The target is ADP-ribosylhydrolase ARH3.

Target sequence: MQDTNALRDRVKGAVLGAIIGDALGVGPHWYYEPGQVQAEFGGYVDTYVASKPGRYHEGVQPGDVSQTGQLLLLLLDSVAQQGCYSQQDYCARLDGLLDTLDGTPYSGRYTDQAMRDVWRGRKQQQQTWGEVGSYADTSEAAIRSVVLAARYASSYLEVGRTVSADTQLTHADPVMRGQTLSFATIVAAIINGEPFDEHIGTRLRELSKTGALPFTHAVLAEERQPAAAAAGQQEGGISSSSNSISNVQRPRDPTKDLFYPDGLLLPGWIIKAAQDPDVSIPPLKVPLVYGMACSIQFLLPAAYWYAAFFAGRPDHFEAAVLAAVNSGGNNMARAALTGALVGAMVGQSVIPARLVEGLVGWQQLLPLLDKLAADAFPDS

Starting minibinder sequence: MEEIKKIMKKLLDDEEIKKVENRDKKGIYNVLFRLYNIAQYPFYLKYSDDFAELIHYLTKVFAELW

Backbone model:
């Protein structure tokens, strides 16, 4: 049995790591050319910096978070105060945030497509929560899901239940929801001490066969059916090439897509590449391999890569998160996801104090993390 | 090498194979992107070993093209 203090340290590390990664990425966000971050900031960014004039986050204080970070912080405060996930309480807090927005991307912080869609449904059309989820494939729900993965790390069923319930508030696409749940499950596994190796997904999939992972029940049921490609059927005119598997594209229609990608095997593929000495990817070029844009399917492989590549170093957290920031593109989201993974691995106690104390509001944050961790793994 | 060519014939179309063989950097990136997407669908799990091998091989090839 693992030490309760070690488990609590990893709970706090996961959530704190996501917050730090988000905040570190705010200033150097959205520079897509190789080396552009370093050119704009005079070198390797290793601390909280201000956004340049004319950028979306101009005026945001160094060490403060993006709007995605605000969604996470609202969820953390809700769960810590309630002692559990309360969708009603979190929705009330989200409505409060939406009241400060105007439906544009330019409301003092960048508002992603998903949250603009949510704003439209809630504020313009007065639709109820549960009806307003966006079909955007962005990472806002995955980043805040770290709070629930950490709070419920002792029970994958509760991770599944709460993350699924929370994700659908803002993101309706079943592929994105499955990837979000898989990420949250991986974070919970790391908190529980599962080795972060090329077999982590395979080991978790064995749990799905017993019903311990709710979304993978659906996957296992679908595996018992004949493959759609073997029947020669392709949805939505994806390819004119007849039976070639190489031309199949991901189905996007949720009423016709009976199969959900779960994403559990992805970490293993990435860890194998990141830790193979024959695979020479410079850390600052990792997003050129996996994708620079905002889609969760580009962000997760890179986050897993950084978490695996820097493993075993004394500075694992800082090295991984700063590499995610300095590699450009959607580095804010990438760094938040990387910070969650590595923070879960190393624990809050190993995260550099300068990165904690550089956060706006860090003194109010620490008691919330303590409460979350105590609730996640209470004294016997 | 012969095993990876069999996997490529199984998972890639002729144009994708040509781009890999010609070391077309953009072509290899597009193949990797597509493989990551389709390999995540549950009904492709019976090919998971082939996907893992091909993804790993193409990642190595792409890294050589810096």
């Amino acid at each position: 049995m693992q030490d309760t203090n070690a488990l609590r340290d990893r709970v706090k590390g996961a959530v704190l790591g996501a917050i730090i990664g988000d905040a570190l990425g705010v200033g150097p966000h959205w520079y897509y050319e190789p080396g552009q971050v370093q050119a704009e900031f005079g070198g390797y960014v290793d601390t909280y910096v201000a956004s340049k004039p004319g950028r979306y986050h101009e005026g945001v204080q160094p060490g403060d978070v993006s709007q995605t970070g605000q969604l996470l912080l609202l969820l953390l405060d809700s769960v810590a105060q309630q002692g559990c996930y309360s969708q009603q309480d979190y929705c009330a807090r989200l409505d409060g945030l939406l009241d400060t927005l105007d439906g544009t991307p330019y409301s003092g912080r960048y508002t992603d497509q998903a949250m603009r869609d949510v704003w439209r449904g809630r504020k313009q059309q007065q639709q109820t929560w549960g009806e307003v989820g966006s079909y955007a494939d962005t990472s806002e729900a995955a980043i805040r899901s770290v709070v629930l993965a950490a709070r419920y790390a002792s029970s994958y069923l509760e991770v599944g239940r709460t993350v699924s319930a929370d994700t659908q508030l803002t993101h309706a696409d079943p592929v994105m929801r499955g990837q979000t749940l898989s990420f949250a499950t991986i974070v919970a596994a790391i908190i529980n001490g599962e080795p972060f190796d090329e077999h982590i997904g395979t080991r978790l999939r064995e749990l799905s066969k017993t019903g311990a992972l709710p979304f993978t029940h659906a996957v296992l049921a679908e595996e018992r059916q004949p493959a759609a490609a073997a029947a020669g059927q392709q949805e939505g005119g994806i390819s004119s090439s007849s039976n070639s598997i190489s031309n199949v594209q991901r189905p996007r229609d949720p009423t016709k897509d009976l199969f959900y990608p779960d994403g559990l095997l992805l970490p293993g593929w990435i860890i194998k590449a990141a830790q193979d000495p024959d695979v020479s990817i410079p850390p600052l070029k990792v997003p050129l391999v996996y994708g620079m844009a905002c889609s969760i399917q580009f962000l997760l492989p890179a986050a897993y890569w950084y978490a695996a590549f820097f493993a075993g170093r004394p500075d694992h957290f800082e090295a991984a998160v700063l590499a995610a920031v300095n590699s450009g593109g959607n580095n804010m989201a990438r760094a938040a996801l990387t910070g969650a993974l590595v923070g879960a691995m190393v624990g809050q106690s190993v995260i550099p104090a300068r990165l904690v104390e550089g956060l706006v509001g860090w003194q109010q944050l620490l008691p919330l993390l303590d409460k979350l961790a105590a609730d996640a793994f209470p004294d016997s | 090498m012969e095993e990876i060519k069999k996997i490529m014939k199984k998972l890639l179309d002729d144009e994708e194979i040509k781009k890999v063989e010609n070391r077309d950097k953009k072509g290899i990136y597009n193949v990797l992107f597509r493989l990551y997407n389709i390999a995540q669908y549950p009904f492709y799990l019976k090919y998971s070993d082939d996907f893992a091998e091909l993804i790993h091989y193409l990642t190595k090839v792409f890294a050589e093209l810096w």

All structures and binding effects described here are predictions from computer-generated interfaces, not measurements.

When introduced together into this binder, Glu16 to Asp, Ala39 to Val and Ala63 to Lys impair predicted binding. In the starting design, Ala39 in helix 3 rests against target Trp269, Ala63 in helix 4 meets target Ser280, and Glu16 only grazes target Ser246. The mutant cannot be placed reliably, so its contacts are unknown. A branched valine or a long lysine may crowd a spot that suits alanine, but the effects cannot be separated.

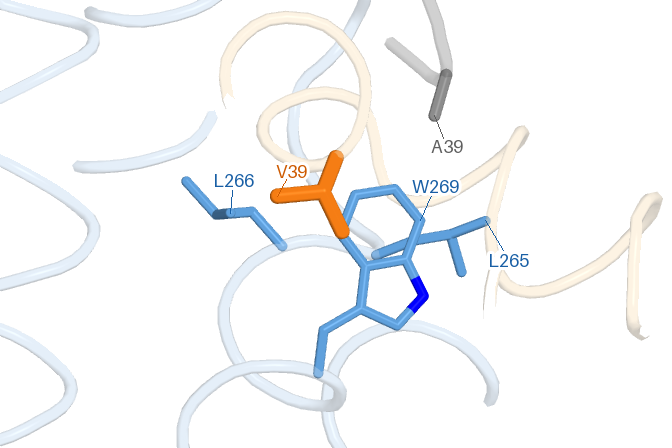
Ala39 to Val, overlaid on the earlier pose, with the old side chain gray, the new one orange, and target Leu265, Leu266 and Trp269 blue. The close-ups each come from a single predicted structure, whose polar contacts are dashed; the description keeps to bonds found in a majority of the models.

The starting binder is changed by Pro42 to Asp, Glu53 to Gln and Phe62 to Asp, and what follows is weaker computed binding. Pro42, in a loop, nestles against target Phe259, Tyr260 and Pro261. In helix 4, Phe62 covers target Val289 and Glu53 brushes target Lys272. No dependable pose emerges, but putting carboxylates at two nonpolar contacts is a plausible cause, since burying a charge is costly.

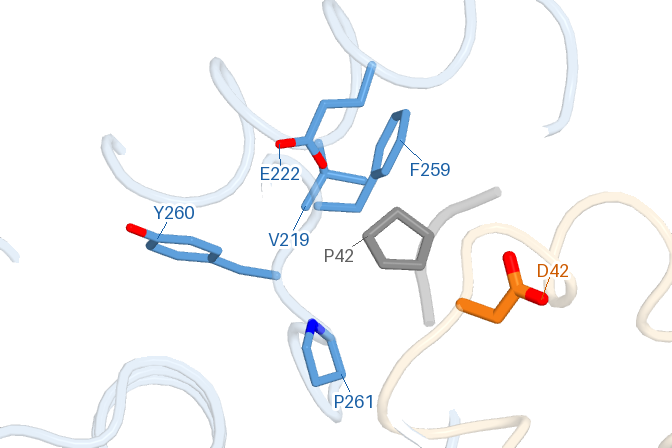
Pro42 to Asp, overlaid on the earlier pose near target Phe259, Tyr260 and Pro261.

With Thr59 to Tyr, predicted binding goes down. This helix 4 threonine lies just within reach of target Ala273, Val279, Ile281 and Tyr290. Such light contact can look like room to grow, yet the space may be too tight for an aromatic ring. The mutant's position is too uncertain to confirm this.

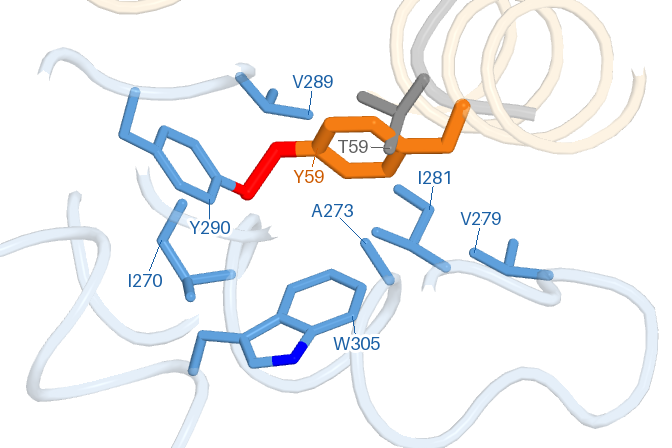
Thr59 to Tyr among target Ala273, Val279, Ile281 and Tyr290.

Ala63 to Ser leaves predicted affinity about as it is. Alanine lies against Ser280 in a target loop, and serine is nearly as small, which may explain the tolerance, although its own contacts are unresolved. The starting binder remains the best design so far.

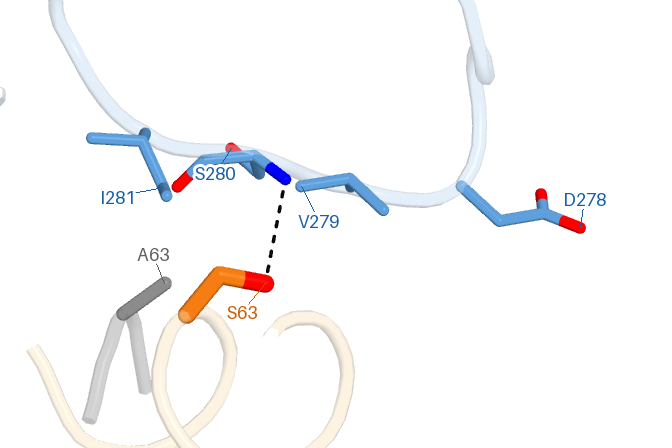
Ala63 to Ser beside target Val279, Ser280 and Ile281.

Tyr29 to Ile, Asn37 to Leu and Ala52 to Leu, compared with the best design so far, produce looser modelled binding. Tyr29 in helix 3 leans on target Val289, while Asn37 skims target Arg250 and Gln297, and Ala52 skims target Trp269. The mutant has no trustworthy pose. Losing the ring or setting leucine among polar neighbors could each contribute.

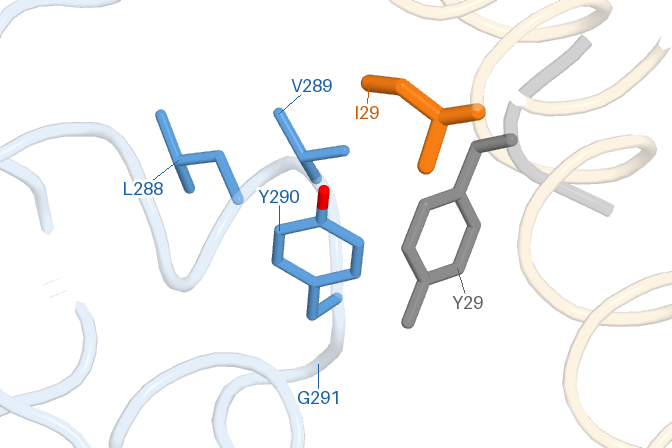
Tyr29 to Ile beside target Val289, Tyr290 and Gly291.

By the model's reckoning, the mutant with Glu16 to Leu, Pro42 to Ile and Lys46 to His is a weaker binder than the best design so far. Glu16 hardly reaches the target and Lys46 makes no consistent contact, so suspicion falls on Pro42. Its rigid ring may shape the loop against target Phe259, Tyr260 and Pro261, but it is not changed alone, and the new contacts are uncertain.

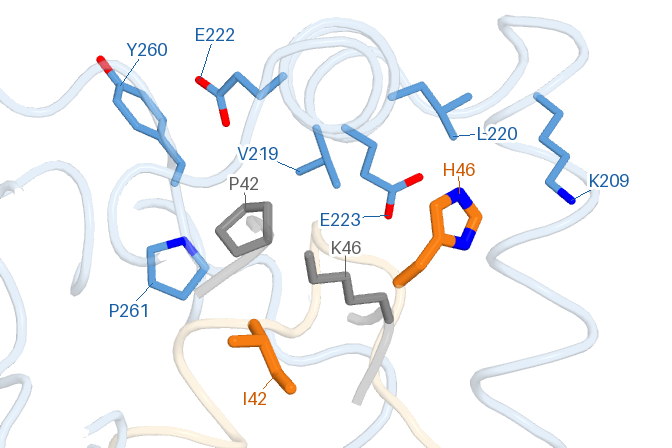
Pro42 to Ile and Lys46 to His, overlaid on the earlier pose near target Glu222, Glu223, Tyr260 and Pro261.

Introducing Leu11 to Lys, Asp13 to Asn and Tyr29 to Glu impairs predicted binding. Leu11 in helix 1 touches target Ile245 and Tyr29 touches target Val289, so two hydrophobic partners become charged. Asp13 hydrogen-bonds to target Ser246 through its backbone, which asparagine could also do. The new charges therefore seem the likelier cause, though there is no reliable structure to check.

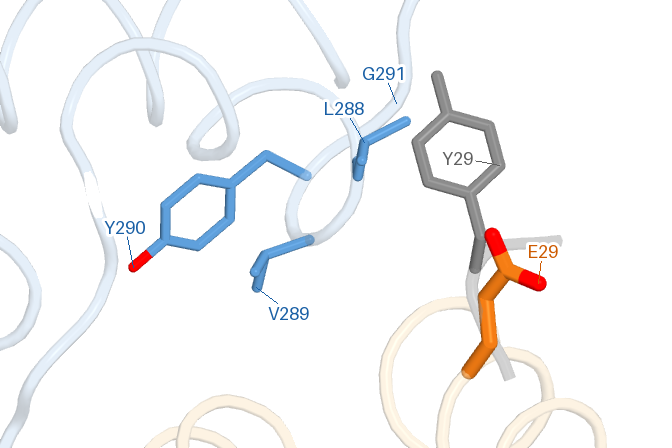
Tyr29 to Glu near target Leu288, Val289 and Tyr290.

The binder is changed by Tyr36 to Arg, and what follows is a large enhancement of predicted binding. The tyrosine, in helix 3, sits against target Leu266, Ile270 and Tyr290. Arginine keeps the contact with Tyr290 and adds a hydrogen bond to its backbone. The binder also shifts, bringing Tyr29 onto target Gly291 and His56 onto target Ala273. A flexible chain with a hydrogen-donating tip may let the helices seat better than a stiff ring allows. This mutant becomes the best design so far, and Arg36 is carried forward.

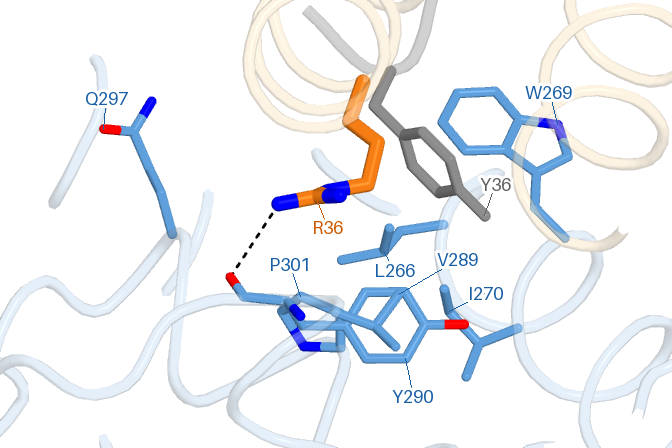
Tyr36 to Arg among target Leu266, Trp269, Ile270 and Tyr290.

With Phe43 to Leu in the Arg36 design, computed binding goes down sharply. This loop phenylalanine has no persistent target contact in that design, and the mutant cannot be positioned with confidence, so the contacts do not explain the loss. The ring might help hold the loop's shape.

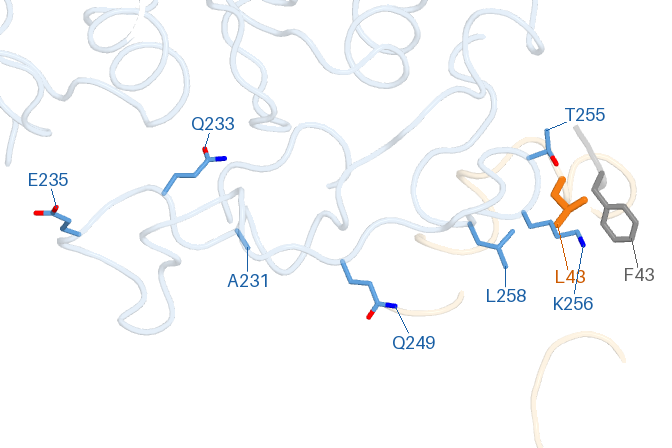
Phe43 to Leu with target Ala231, Gln233, Lys256 and Leu258.

Trp66 to Ile leaves predicted affinity essentially unchanged. At the binder's C terminus, tryptophan hydrogen-bonds to the backbone of target Ser280 and spreads over target Pro282, Lys285, Leu288 and Val289. Isoleucine instead makes a hydrogen bond from its backbone to target Lys285. As the binder moves, Tyr41 gains contact with target Val248 and Arg36 loses its bond to target Tyr290. The large ring appears dispensable despite its broad contact, but the replacement is not adopted here.

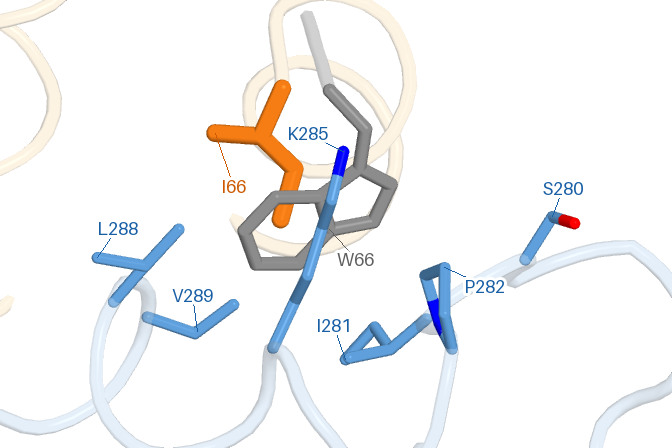
Trp66 to Ile near target Ser280, Pro282, Lys285 and Leu288.

Leu11 to Val, Asn37 to Leu and Ala52 to Val, compared with the best design so far, produce much looser modelled binding. In the Arg36 design, Asn37 hydrogen-bonds to target Gln297, while Leu11 has no regular partner and Ala52 only grazes target Trp269. A leucine side chain cannot make that bond, which may account for part of the loss. The mutant's pose is unresolved, and either valine could also matter.

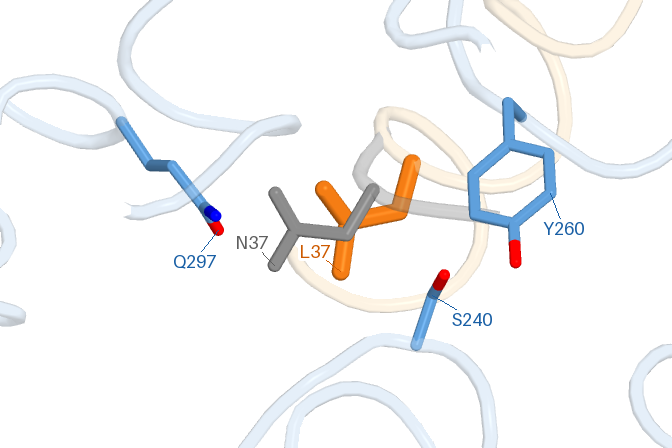
Asn37 to Leu with target Ser240, Tyr260 and Gln297.

By the model's reckoning, the mutant with Tyr29 to Ser, Ile38 to Leu and Ala52 to Trp is a far weaker binder than the best design so far. Tyr29 lies across target Val289 and Gly291, a surface serine is probably too short to cover. Tryptophan at position 52 may crowd target Trp269, while Ile38 has no stable contact to lose. Without a credible pose, these remain inferences.

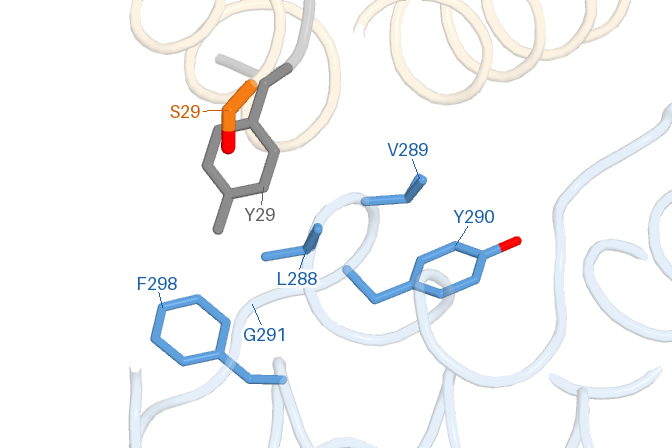
Tyr29 to Ser near target Val289, Gly291 and Phe298.

When introduced into the Arg36 design, Tyr29 to Ile, Leu45 to Ala and Phe62 to Arg greatly impair predicted binding. Ile29 meets target Glu235 and Tyr290 instead of Val289 and Gly291, and Ala45 gives up light contact with target Arg205 and Leu265. Where Phe62 covers target Leu288 and Val289, arginine hydrogen-bonds to their backbones, still touches Val289 and forms a salt bridge with target Glu235.

In the shifted pose, Arg36 trades its bond to target Tyr290 for one to the backbone of Gln297 and contact with Trp269, and Gln40 reaches target Asp262. Lys60 leaves target Asp278, and Trp66 loses its bond to target Ser280. The new polar contacts may not repay the lost hydrophobic packing.

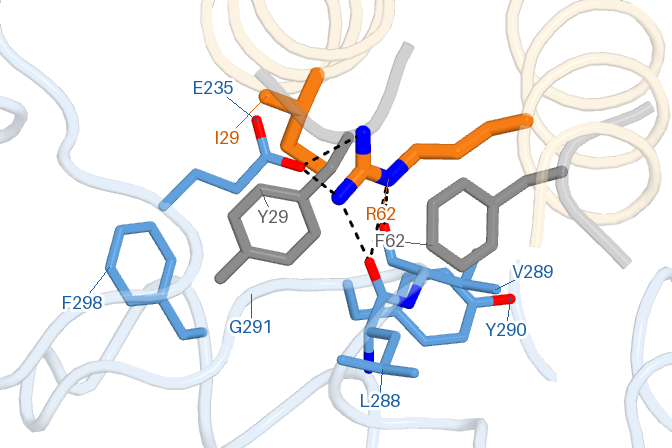
Tyr29 to Ile and Phe62 to Arg near target Glu235, Leu288, Val289 and Tyr290.

The binder is changed by Phe62 to Trp, and the predicted result is a large impairment. Tryptophan keeps contact with target Val289 but not Leu288. The binder moves, so that Arg36 meets target Trp269, His56 leaves target Ala273, and the hydrogen bonds from Arg36 and Trp66 to the target backbone disappear. Trp66 to Ile loses those same bonds without a net penalty, so a poor fit of the larger ring seems the better explanation.

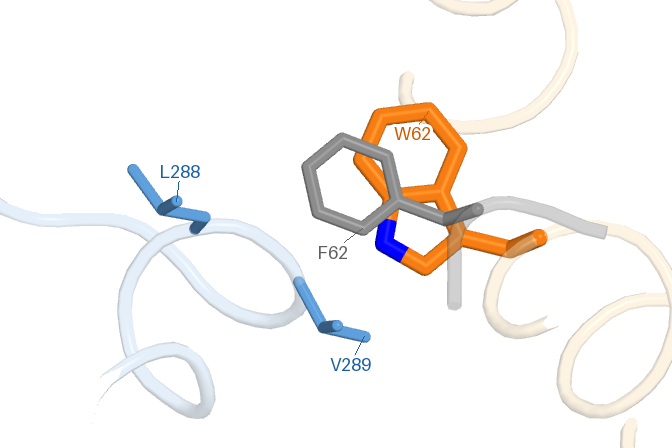
Phe62 to Trp beside target Leu288 and Val289.

With Asp13 to Thr, Phe62 to Leu and Trp66 to Ile, predicted binding goes up. Neither residue at position 13 holds a lasting contact. Leu62 stays on target Val289 but releases Leu288, and Ile66 exchanges the tryptophan's contacts for packing and a backbone hydrogen bond with target Lys285. As the binder resettles, Arg36 loses its bond to target Tyr290 but lies against Trp269, and Gln40 gains hydrogen bonds to the backbone of target Leu264 and Leu265.

Smaller hydrophobic side chains near the C terminus may permit this seating. Since Trp66 to Ile is neutral alone, the gain appears to need at least one of its companions. All three replacements are kept.

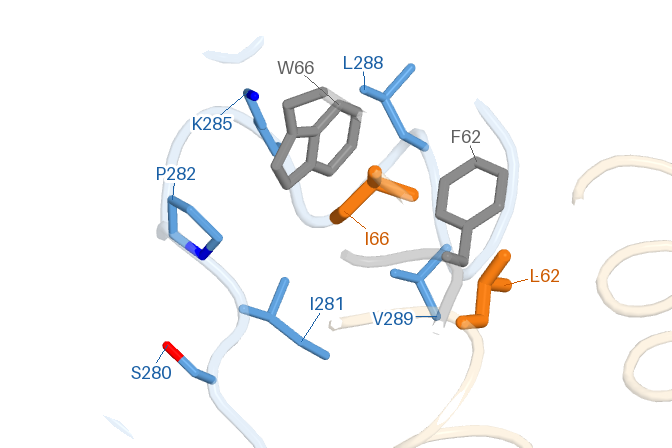
Trp66 to Ile and Phe62 to Leu near target Lys285, Leu288 and Val289.

The best design overall combines Asp13 to Thr, Tyr36 to Arg, Phe62 to Leu and Trp66 to Ile. It has a confidently modelled interface and is predicted to bind far better than the start.

Final sequence: MEEIKKIMKKLLTDEEIKKVENRDKKGIYNVLFRLRNIAQYPFYLKYSDDFAELIHYLTKVLAELI

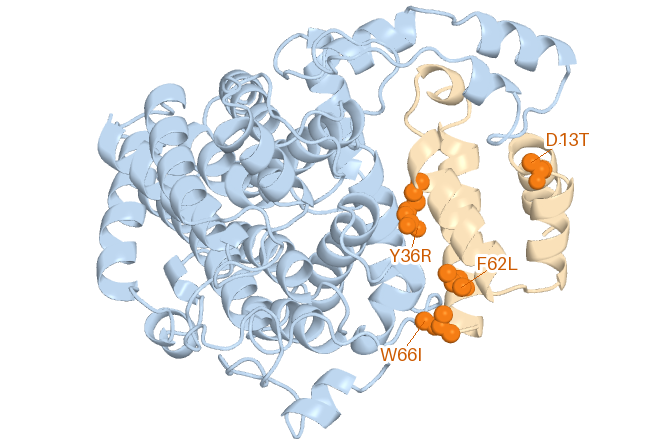
The final complex, with the target pale blue, the binder pale orange and the side chains that differ from the start as orange spheres.

Against ARH3, the predictions favor a binder whose helices 3 and 4 cover the target surface around Trp269, Val289 and Tyr290. The clearest preference is arginine over tyrosine at binder position 36. Around it, they favor keeping an aromatic Tyr29 on target Val289 and Gly291, a polar Asn37 bonded to target Gln297, and small residues at 39, 52 and 63, though this evidence comes mostly from combined replacements. Position 62 appears to suit a medium-sized hydrophobic side chain, and isoleucine suffices at 66.

In the binder's loop, they favor keeping Pro42 against target Phe259, and Phe43, which in the final model touches target Ala229 and Ile238. Phe33 on target Phe298, Gln40 on the target backbone, Ile55 on target Trp269 and His56 on target Asp276 also carry the modelled interface, but are untested. The predictions argue against tyrosine at 59, tryptophan at 62, leucine at 43 and, less certainly, charges at 29, 42 and 62.